# Mutating a nanobody against a bacterial DUF3703 domain-containing protein

Target sequence: MTKRPLLRAAFEHELREALEAEARAELPRAWRHLERAHVLSQAFVGPHVRVHWRMLGYGWRRRDTREVWGQVARVLGAGPASWLGRAPVGNTGGADVGIFTPLPIPDDLRALLDAEG

Starting nanobody: QVQLVESGGGVVQPGRSLRLSCAASGFTHYIYYEGWYRQAPGKQRELVASIAYGDYGKNYADSVKGRFTISRDNSKNTMYLQMNSLKPEDTAVYYCAKLAAGPYGDFKVYWGQGTQVTVSS

Here is the predicted structure of the unmutated complex.
Amino acid sequence: MTKRPLLRAAFEHELREALEAEARAELPRAWRHLERAHVLSQAFVGPHVRVHWRMLGYGWRRRDTREVWGQVARVLGAGPASWLGRAPVGNTGGADVGIFTPLPIPDDLRALLDAEG
Amino acid sequence: QVQLVESGGGVVQPGRSLRLSCAASGFTHYIYYEGWYRQAPGKQRELVASIAYGDYGKNYADSVKGRFTISRDNSKNTMYLQMNSLKPEDTAVYYCAKLAAGPYGDFKVYWGQGTQVTVSS
């Protein structure tokens, strides 16, 4: 992501907003920000793993056993998937979505992904 | 209405300088990122220089480091790209872009119309 500063700015903003929303107990908003951060990070090894680590922590604090188990698997797999270019496009990263399931990218995030070529 | 207007492009000889300006108006939301991009014929658009607000500062493409300088004048709401030691490889349409908060919690990327820079003998 260091060669994609527009994407990095958006990604870091989404992560900050997720933490801020969770601190205010706005839980659906916090999760939506994590999902958006996941979509932005998929092509990048470090950021992709980092998002799954955040999702794991979120599930743990919410006592969501399914999310915790799903995120353990994804933390282990996200780096290889991103490095090999096989991360499913538009995947939101939650345990209720298949690891390999591509999803439609929100229009604003698609514009960001396309902006830097 | 939001507008970005580039100016300062033109035709110059190798080794000369140009300064591009990007005047912004109508922005009512926070700006997270500003940048200059260029697109040469038959090539994909590429980043040239950027300013990310917060911790990230300025960034330059390797091909322009040491020759180009991005700056901003907040009093005029205008971003600049000083392009020194221009080369034929710098020939492209130059665009400014901004990443802003959207009205519904989304992002909006705004682009200018582009200004042509041509470097030839």

All structures and binding changes described here were predicted by computation, not observed in an experiment.

## Y33W and N59I

The first variant combined Y33W in the nanobody's CDR1 with N59I in CDR2. Y33 had rested against target P5, L6 and A9, while N59 only grazed target T2 and P5. Predicted binding was much weaker than for the starting design. No reliable pose emerged, and this pair alone could not show which mutation was responsible.

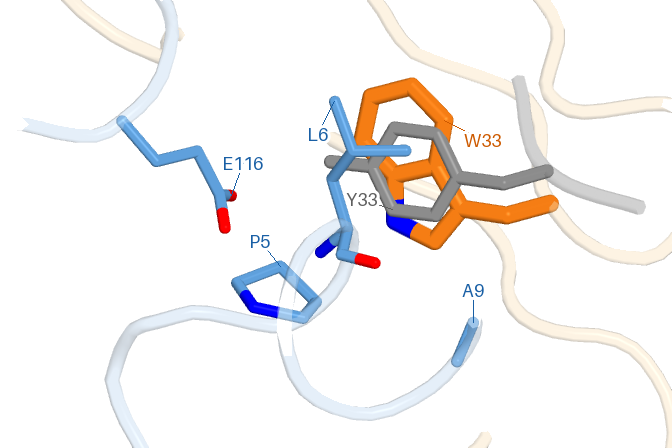
Y33W beside target P5, L6, A9 and E116, with the old side chain gray, the new one orange and target residues blue. Throughout, dashed lines are the polar contacts of just the one model drawn; the text follows the consensus of the predictions, so the two can differ.

## S50I and F107Q

S50I changed a CDR2 residue at the edge of target P5. F107Q replaced a CDR3 ring that lay against target A10, H13, E14 and L112, at a position whose backbone hydrogen-bonded to target D108. The modelled interaction got far weaker, with no dependable placement of the nanobody. Losing the ring's broad packing surface was a plausible cause, although S50I may have contributed.

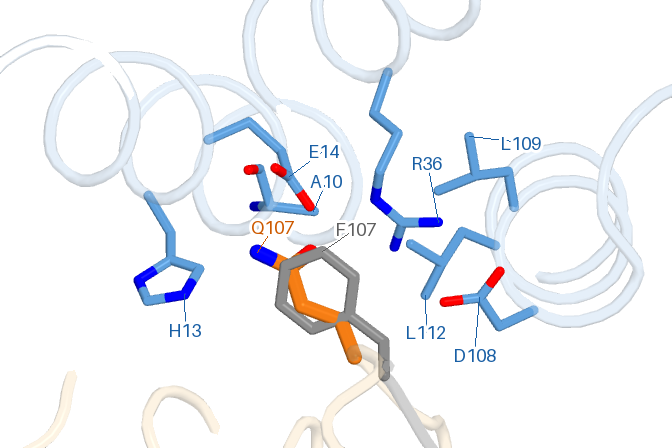
F107Q overlaid on the earlier pose, among target A10, H13, E14 and L112.

## Y33W

Here Y33W was made alone, enlarging the ring that covered target P5, L6 and A9. It was predicted to be very harmful, and the binding geometry became uncertain. N59I was therefore not needed for a large loss. Tryptophan's fused rings may have been too bulky for the space tyrosine occupied.

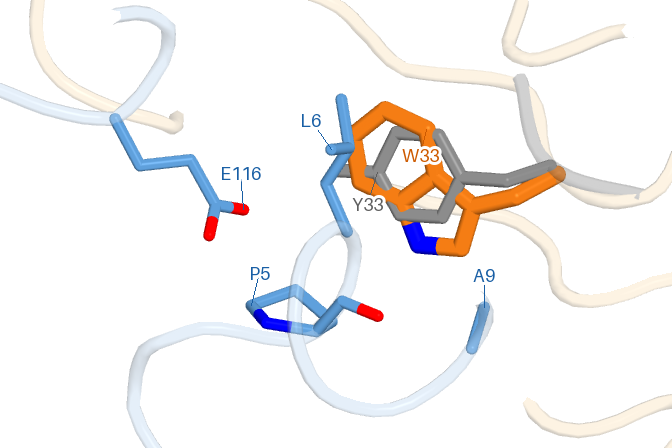
Y33W overlaid on the earlier pose, near target P5, L6, A9 and E116.

## F107R

F107R put a positive charge where phenylalanine had touched target A10, H13, E14 and L112. Predicted binding was greatly reduced, and no trustworthy complex was found. Target E14 and D108 offered acidic partners, but charge attraction apparently could not substitute for a flat, nonpolar ring.

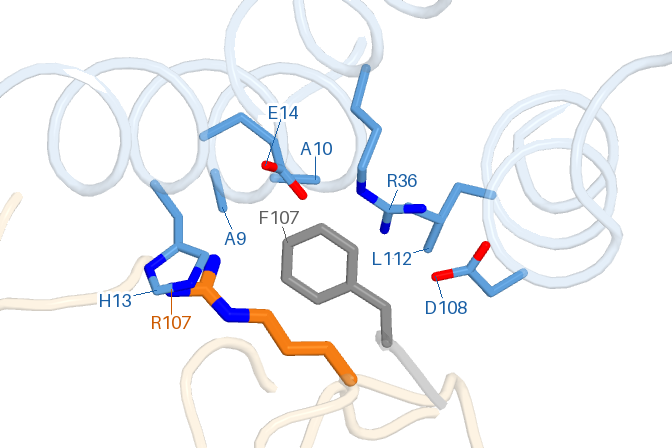
F107R superimposed on the earlier pose, with target A10, H13, E14, D108 and L112.

## Y33M and F107S

This variant exchanged Y33, over target P5, L6 and A9, for flexible methionine, and F107, against target A10, H13, E14 and L112, for small serine. The modelled interaction weakened sharply and its geometry was unresolved. Removing both rings probably sacrificed too much packing, though their separate costs were unknown.

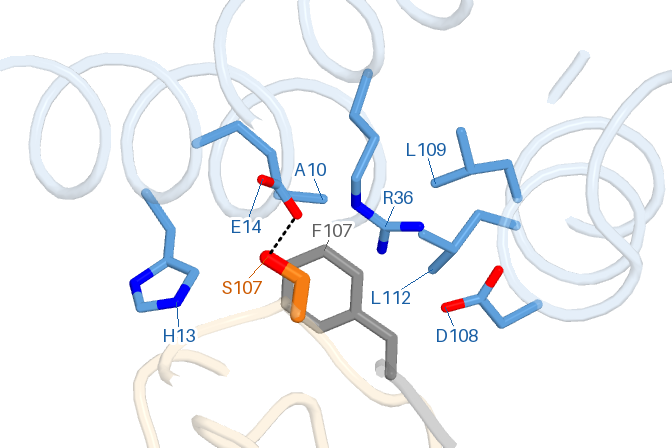
F107S among target A10, H13, E14 and L112.

## V109F

In CDR3, V109F enlarged a side chain that leaned on target L112. Predicted binding was essentially unchanged, so the starting design remained the incumbent, the best so far. The phenylalanine kept that contact and reached target L6 and A115. However, nanobody R45 lost its hydrogen bond to the target A115 backbone, and nanobody W111 and D106 lost packing. The gains and losses may have cancelled.

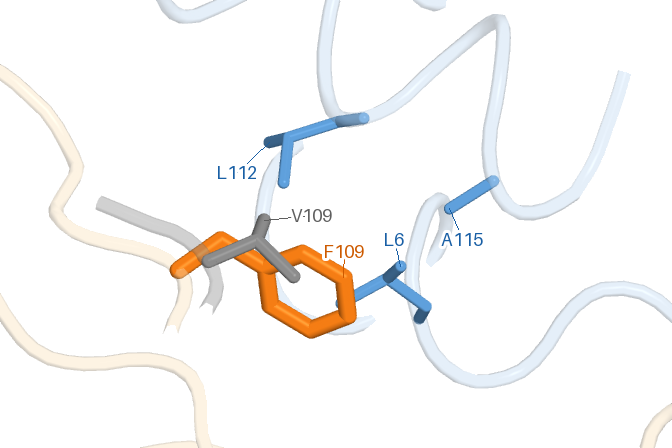
V109F beside target L6, L112 and A115.

## Y33F and F107Y

Y33F removed a hydroxyl from the ring on target P5, L6 and A9, while F107Y added one to the ring on target A10, H13, E14 and L112. The pair was predicted to be harmless but brought no advantage, and was not kept.

Nanobody F33 held target P5 and L6 but lost A9. Nanobody Y107 preserved the old packing and added hydrogen bonds to target H13, E14 and the A10 backbone. Retaining both six-membered rings probably preserved the fit. New hydrogen bonds need not help, since polar groups must give up water to form them.

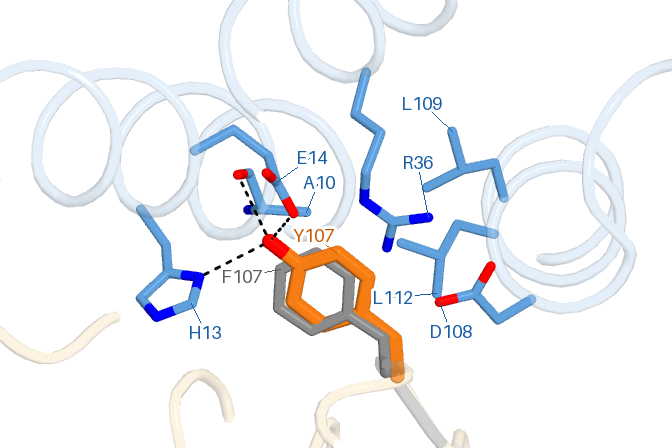
F107Y with target A10, H13, E14, D108, L109 and L112.

## S50T and L99I

S50T added a methyl group near target P5, and L99I moved the branch point of a CDR3 side chain contacting target A10 and L112. Predicted binding was far weaker, with no credible pose to inspect. Both new residues branch next to the backbone, which might have disturbed the local shape, but neither was tested alone.

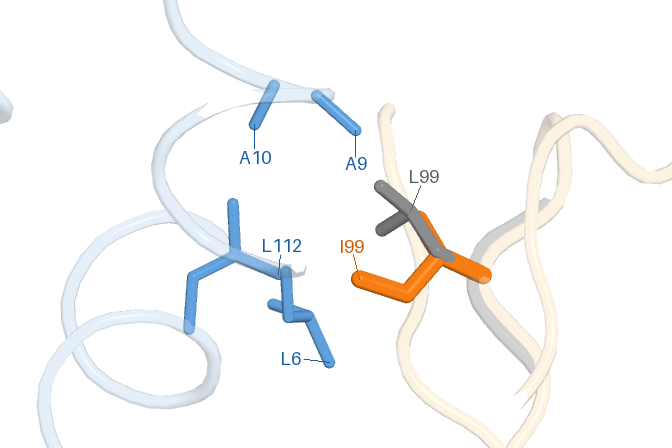
L99I overlaid on the earlier pose, near target L6, A9, A10 and L112.

## Y56W

Y56W enlarged a CDR2 ring lying along target R8 and E12. The mutation was predicted to be harmful. The nanobody could not be placed with confidence, so contacts offered no explanation.

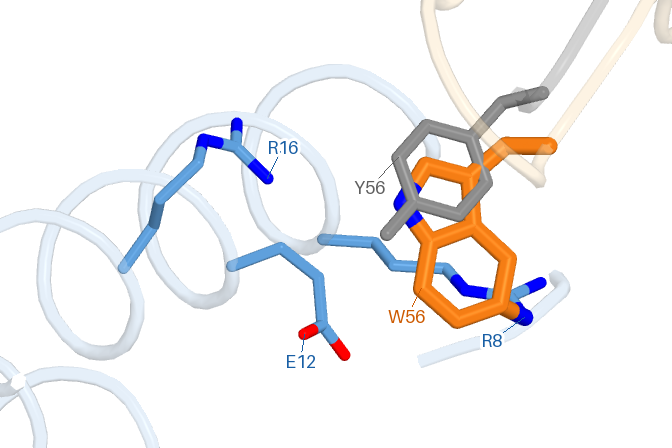
Y56W beside target R8, E12 and R16.

## Y33E

Y33E introduced an acid where tyrosine had met target P5, L6 and A9. The modelled interaction got weaker, and the pose was uncertain. A carboxylate was probably a poor match for these nonpolar residues, even with target R8 nearby.

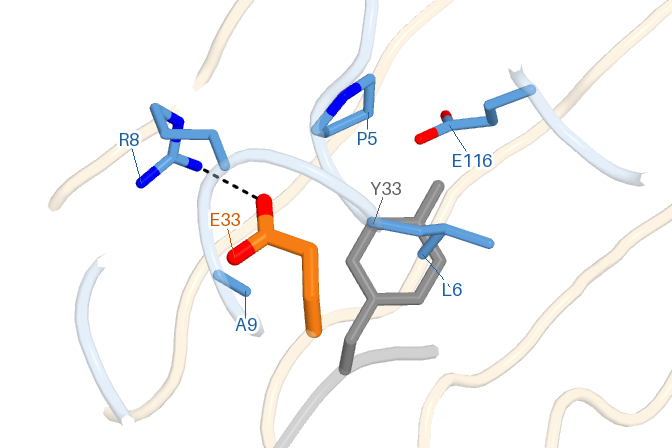
Y33E with target P5, L6, R8 and A9.

## Y33I

Y33I offered the same target patch, P5, L6 and A9, a branched hydrocarbon. Predicted binding fell steeply, leaving no reliable arrangement of the two proteins. Hydrophobicity alone seemed insufficient here; the ring's shape probably mattered too.

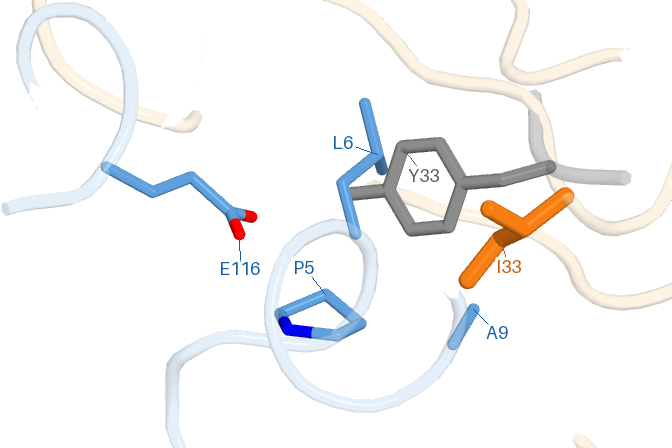
Y33I near target P5, L6, A9 and E116.

## Y32L

One position earlier in CDR1, Y32L replaced a tyrosine resting on target H13. Predicted binding was much stronger, and this variant became the incumbent.

Leucine still touched target H13. Nanobody A101 now joined it there, and nanobody L99 gained target L6, although framework W111 lost its contact with target A115. The smaller side chain may have let CDR1 and CDR3 settle more closely against the target helix.

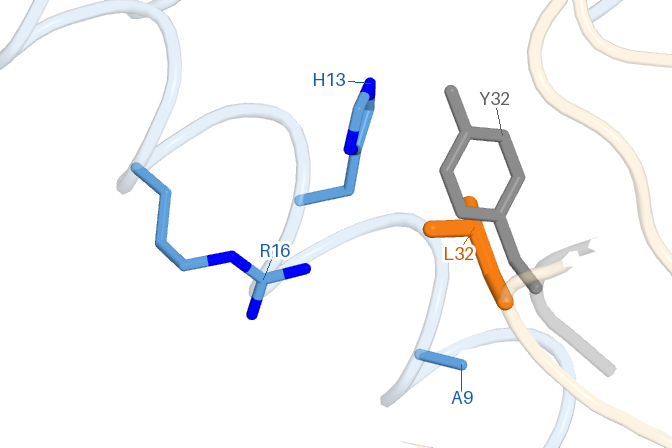
Y32L beside target A9, H13 and R16.

## Y56W and A101S

On the Y32L incumbent, Y56W changed the ring along target R8 and E12, while A101S added a hydroxyl to the residue touching target H13. Predicted binding stayed about the same, and neither mutation was retained. Both positions kept their packing, and the serine hydrogen-bonded to target H13. Y56W had been unfavorable in the starting design, so either Y32L or A101S may have offset its cost.

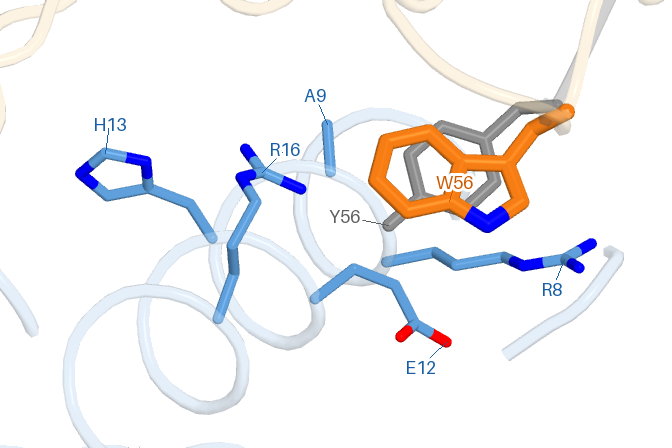
Y56W with target R8, A9, E12, H13 and R16.

## L32D and S50R

L32D placed an acid at the contact with target H13, and S50R put a long, basic side chain where serine had skimmed target P5. Together they were predicted to be severely harmful, yielding no convincing pose. Lost nonpolar packing, crowding by arginine or the burial of either charge could have been responsible.

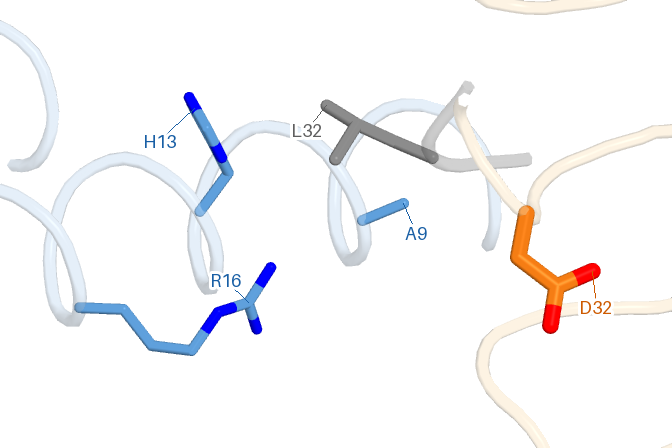
L32D superimposed on the earlier pose, near target A9, H13 and R16.

## A101I and V109L

Two CDR3 side chains grew in this variant: A101I at the contact with target H13, and V109L where valine now only brushed target L6 and L112. The modelled interaction got stronger, and both mutations joined Y32L in the incumbent.

Nanobody I101 stayed on target H13, while nanobody L109 packed against both target leucines. Framework Q44 and R45 engaged target G117, the latter through a hydrogen bond between backbones. Some contacts disappeared, including the hydrogen bond from nanobody Y37 to target E116. Fuller hydrophobic packing was a likely explanation, but neither mutation could be credited separately.

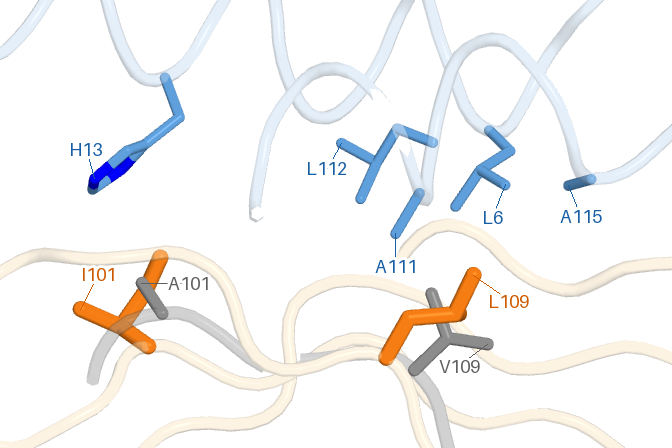
V109L and A101I with target L6, H13, L112 and A115.

## Y33P and L109V

Y33P put proline in place of the ring on target P5, L6 and A9, and L109V restored valine where leucine had bridged target L6 and L112. Predicted binding was much weaker than the incumbent's.

Proline touched the same target residues, but valine lost target L6, nanobody L32 left target H13, and the framework contacts with target G117 vanished. Proline's small surface and constrained backbone may have reshaped CDR1, with the shorter valine possibly adding to the loss.

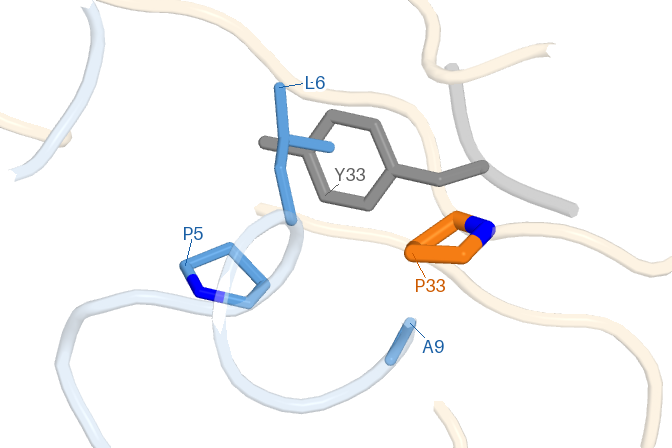
Y33P beside target P5, L6 and A9.

## L99Q and G105Y

L99Q made the side chain on target L6 and L112 polar, while G105Y added a ring where CDR3 scarcely reached target R36. Predicted binding was reduced. Glutamine kept both leucine contacts and tyrosine found target R29 and H33, but framework R45 lost its hydrogen bonds to target A115 and G117. An amide may have suited the leucines poorly, or the loop may have needed glycine's flexibility.

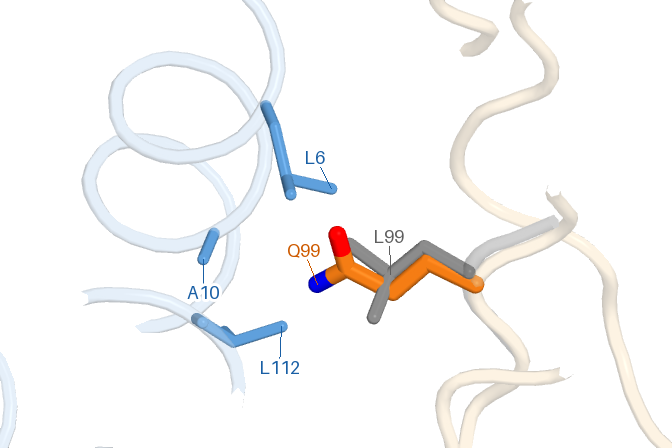
L99Q among target L6, A10 and L112.

## D106R and F107Y

D106R reversed a charge on the fringe of target R36 and D108. F107Y added a hydroxyl to the ring contacting target A10, H13, E14, D108, L109 and L112. The modelled interaction got weaker, and the incumbent stayed.

Tyrosine retained the packing and hydrogen-bonded to target E14 and the A10 backbone, but arginine made only glancing contact with target D107 and D108. Framework R45 again lost both hydrogen bonds. Since F107Y had been tolerated alongside Y33F, D106R was the likelier culprit, though the differing backgrounds left that uncertain.

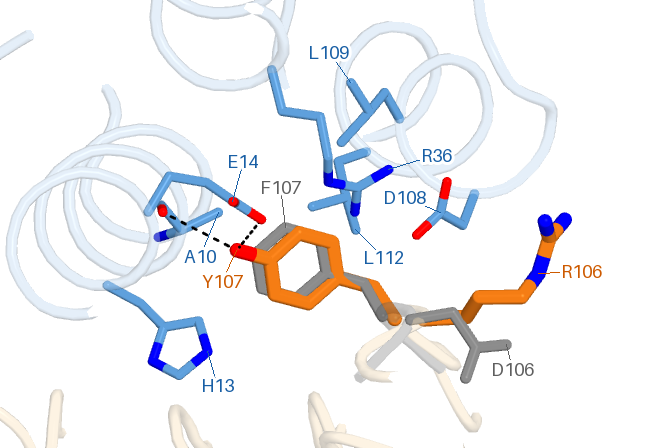
F107Y and D106R with target A10, H13, E14, R36 and D108.

## Y32L, A101I and V109L together

The best design overall carried these three mutations. Its predicted binding was much stronger than the starting nanobody's, and its interface was modelled with confidence.

Final nanobody: QVQLVESGGGVVQPGRSLRLSCAASGFTHYILYEGWYRQAPGKQRELVASIAYGDYGKNYADSVKGRFTISRDNSKNTMYLQMNSLKPEDTAVYYCAKLAIGPYGDFKLYWGQGTQVTVSS

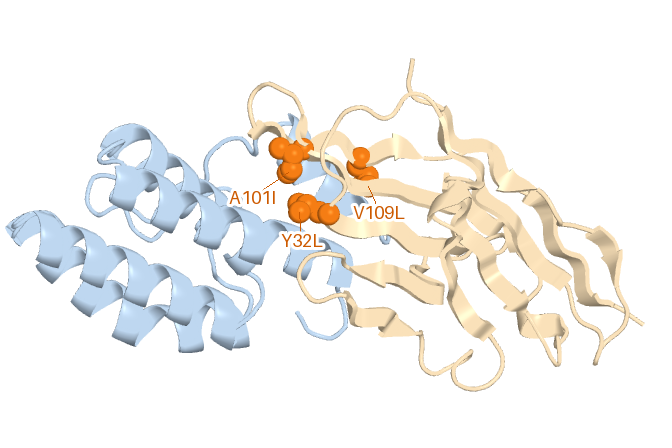
The whole final complex, with the target pale blue, the nanobody pale orange and the side chains changed from the start as orange spheres.

## What the predictions favored

The predictions favored a largely nonpolar nanobody surface spanning the helices near the target's two ends. Two rings appeared to anchor it: nanobody Y33 on target P5, L6 and A9, and nanobody F107 between target A10, H13 and E14 on one side and D108, L109 and L112 on the other. Only the paired exchange of tyrosine and phenylalanine was tolerated at these positions.

Around the rings, aliphatic side chains were preferred. Leucine at nanobody position 32, against target H13, was the one mutation predicted to be helpful by itself. Nanobody I101, also on target H13, and L109, on target L6 and L112, were favored as a pair. Nanobody L99 shared that leucine patch, while framework Y37, Q44, R45 and W111 held target A115 to G117, and nanobody D55 formed a salt bridge with target R8.

The predictions argued against tryptophan or nonaromatic residues at nanobody position 33 and against removing the ring at 107. Changes at 50 and 99, aspartate at 32 and arginine at 106 also looked risky, although each was tested only in a pair. Variants that added hydrogen bonds to target H13 or E14 brought no predicted gain, so well-fitted hydrophobic packing appeared to matter more.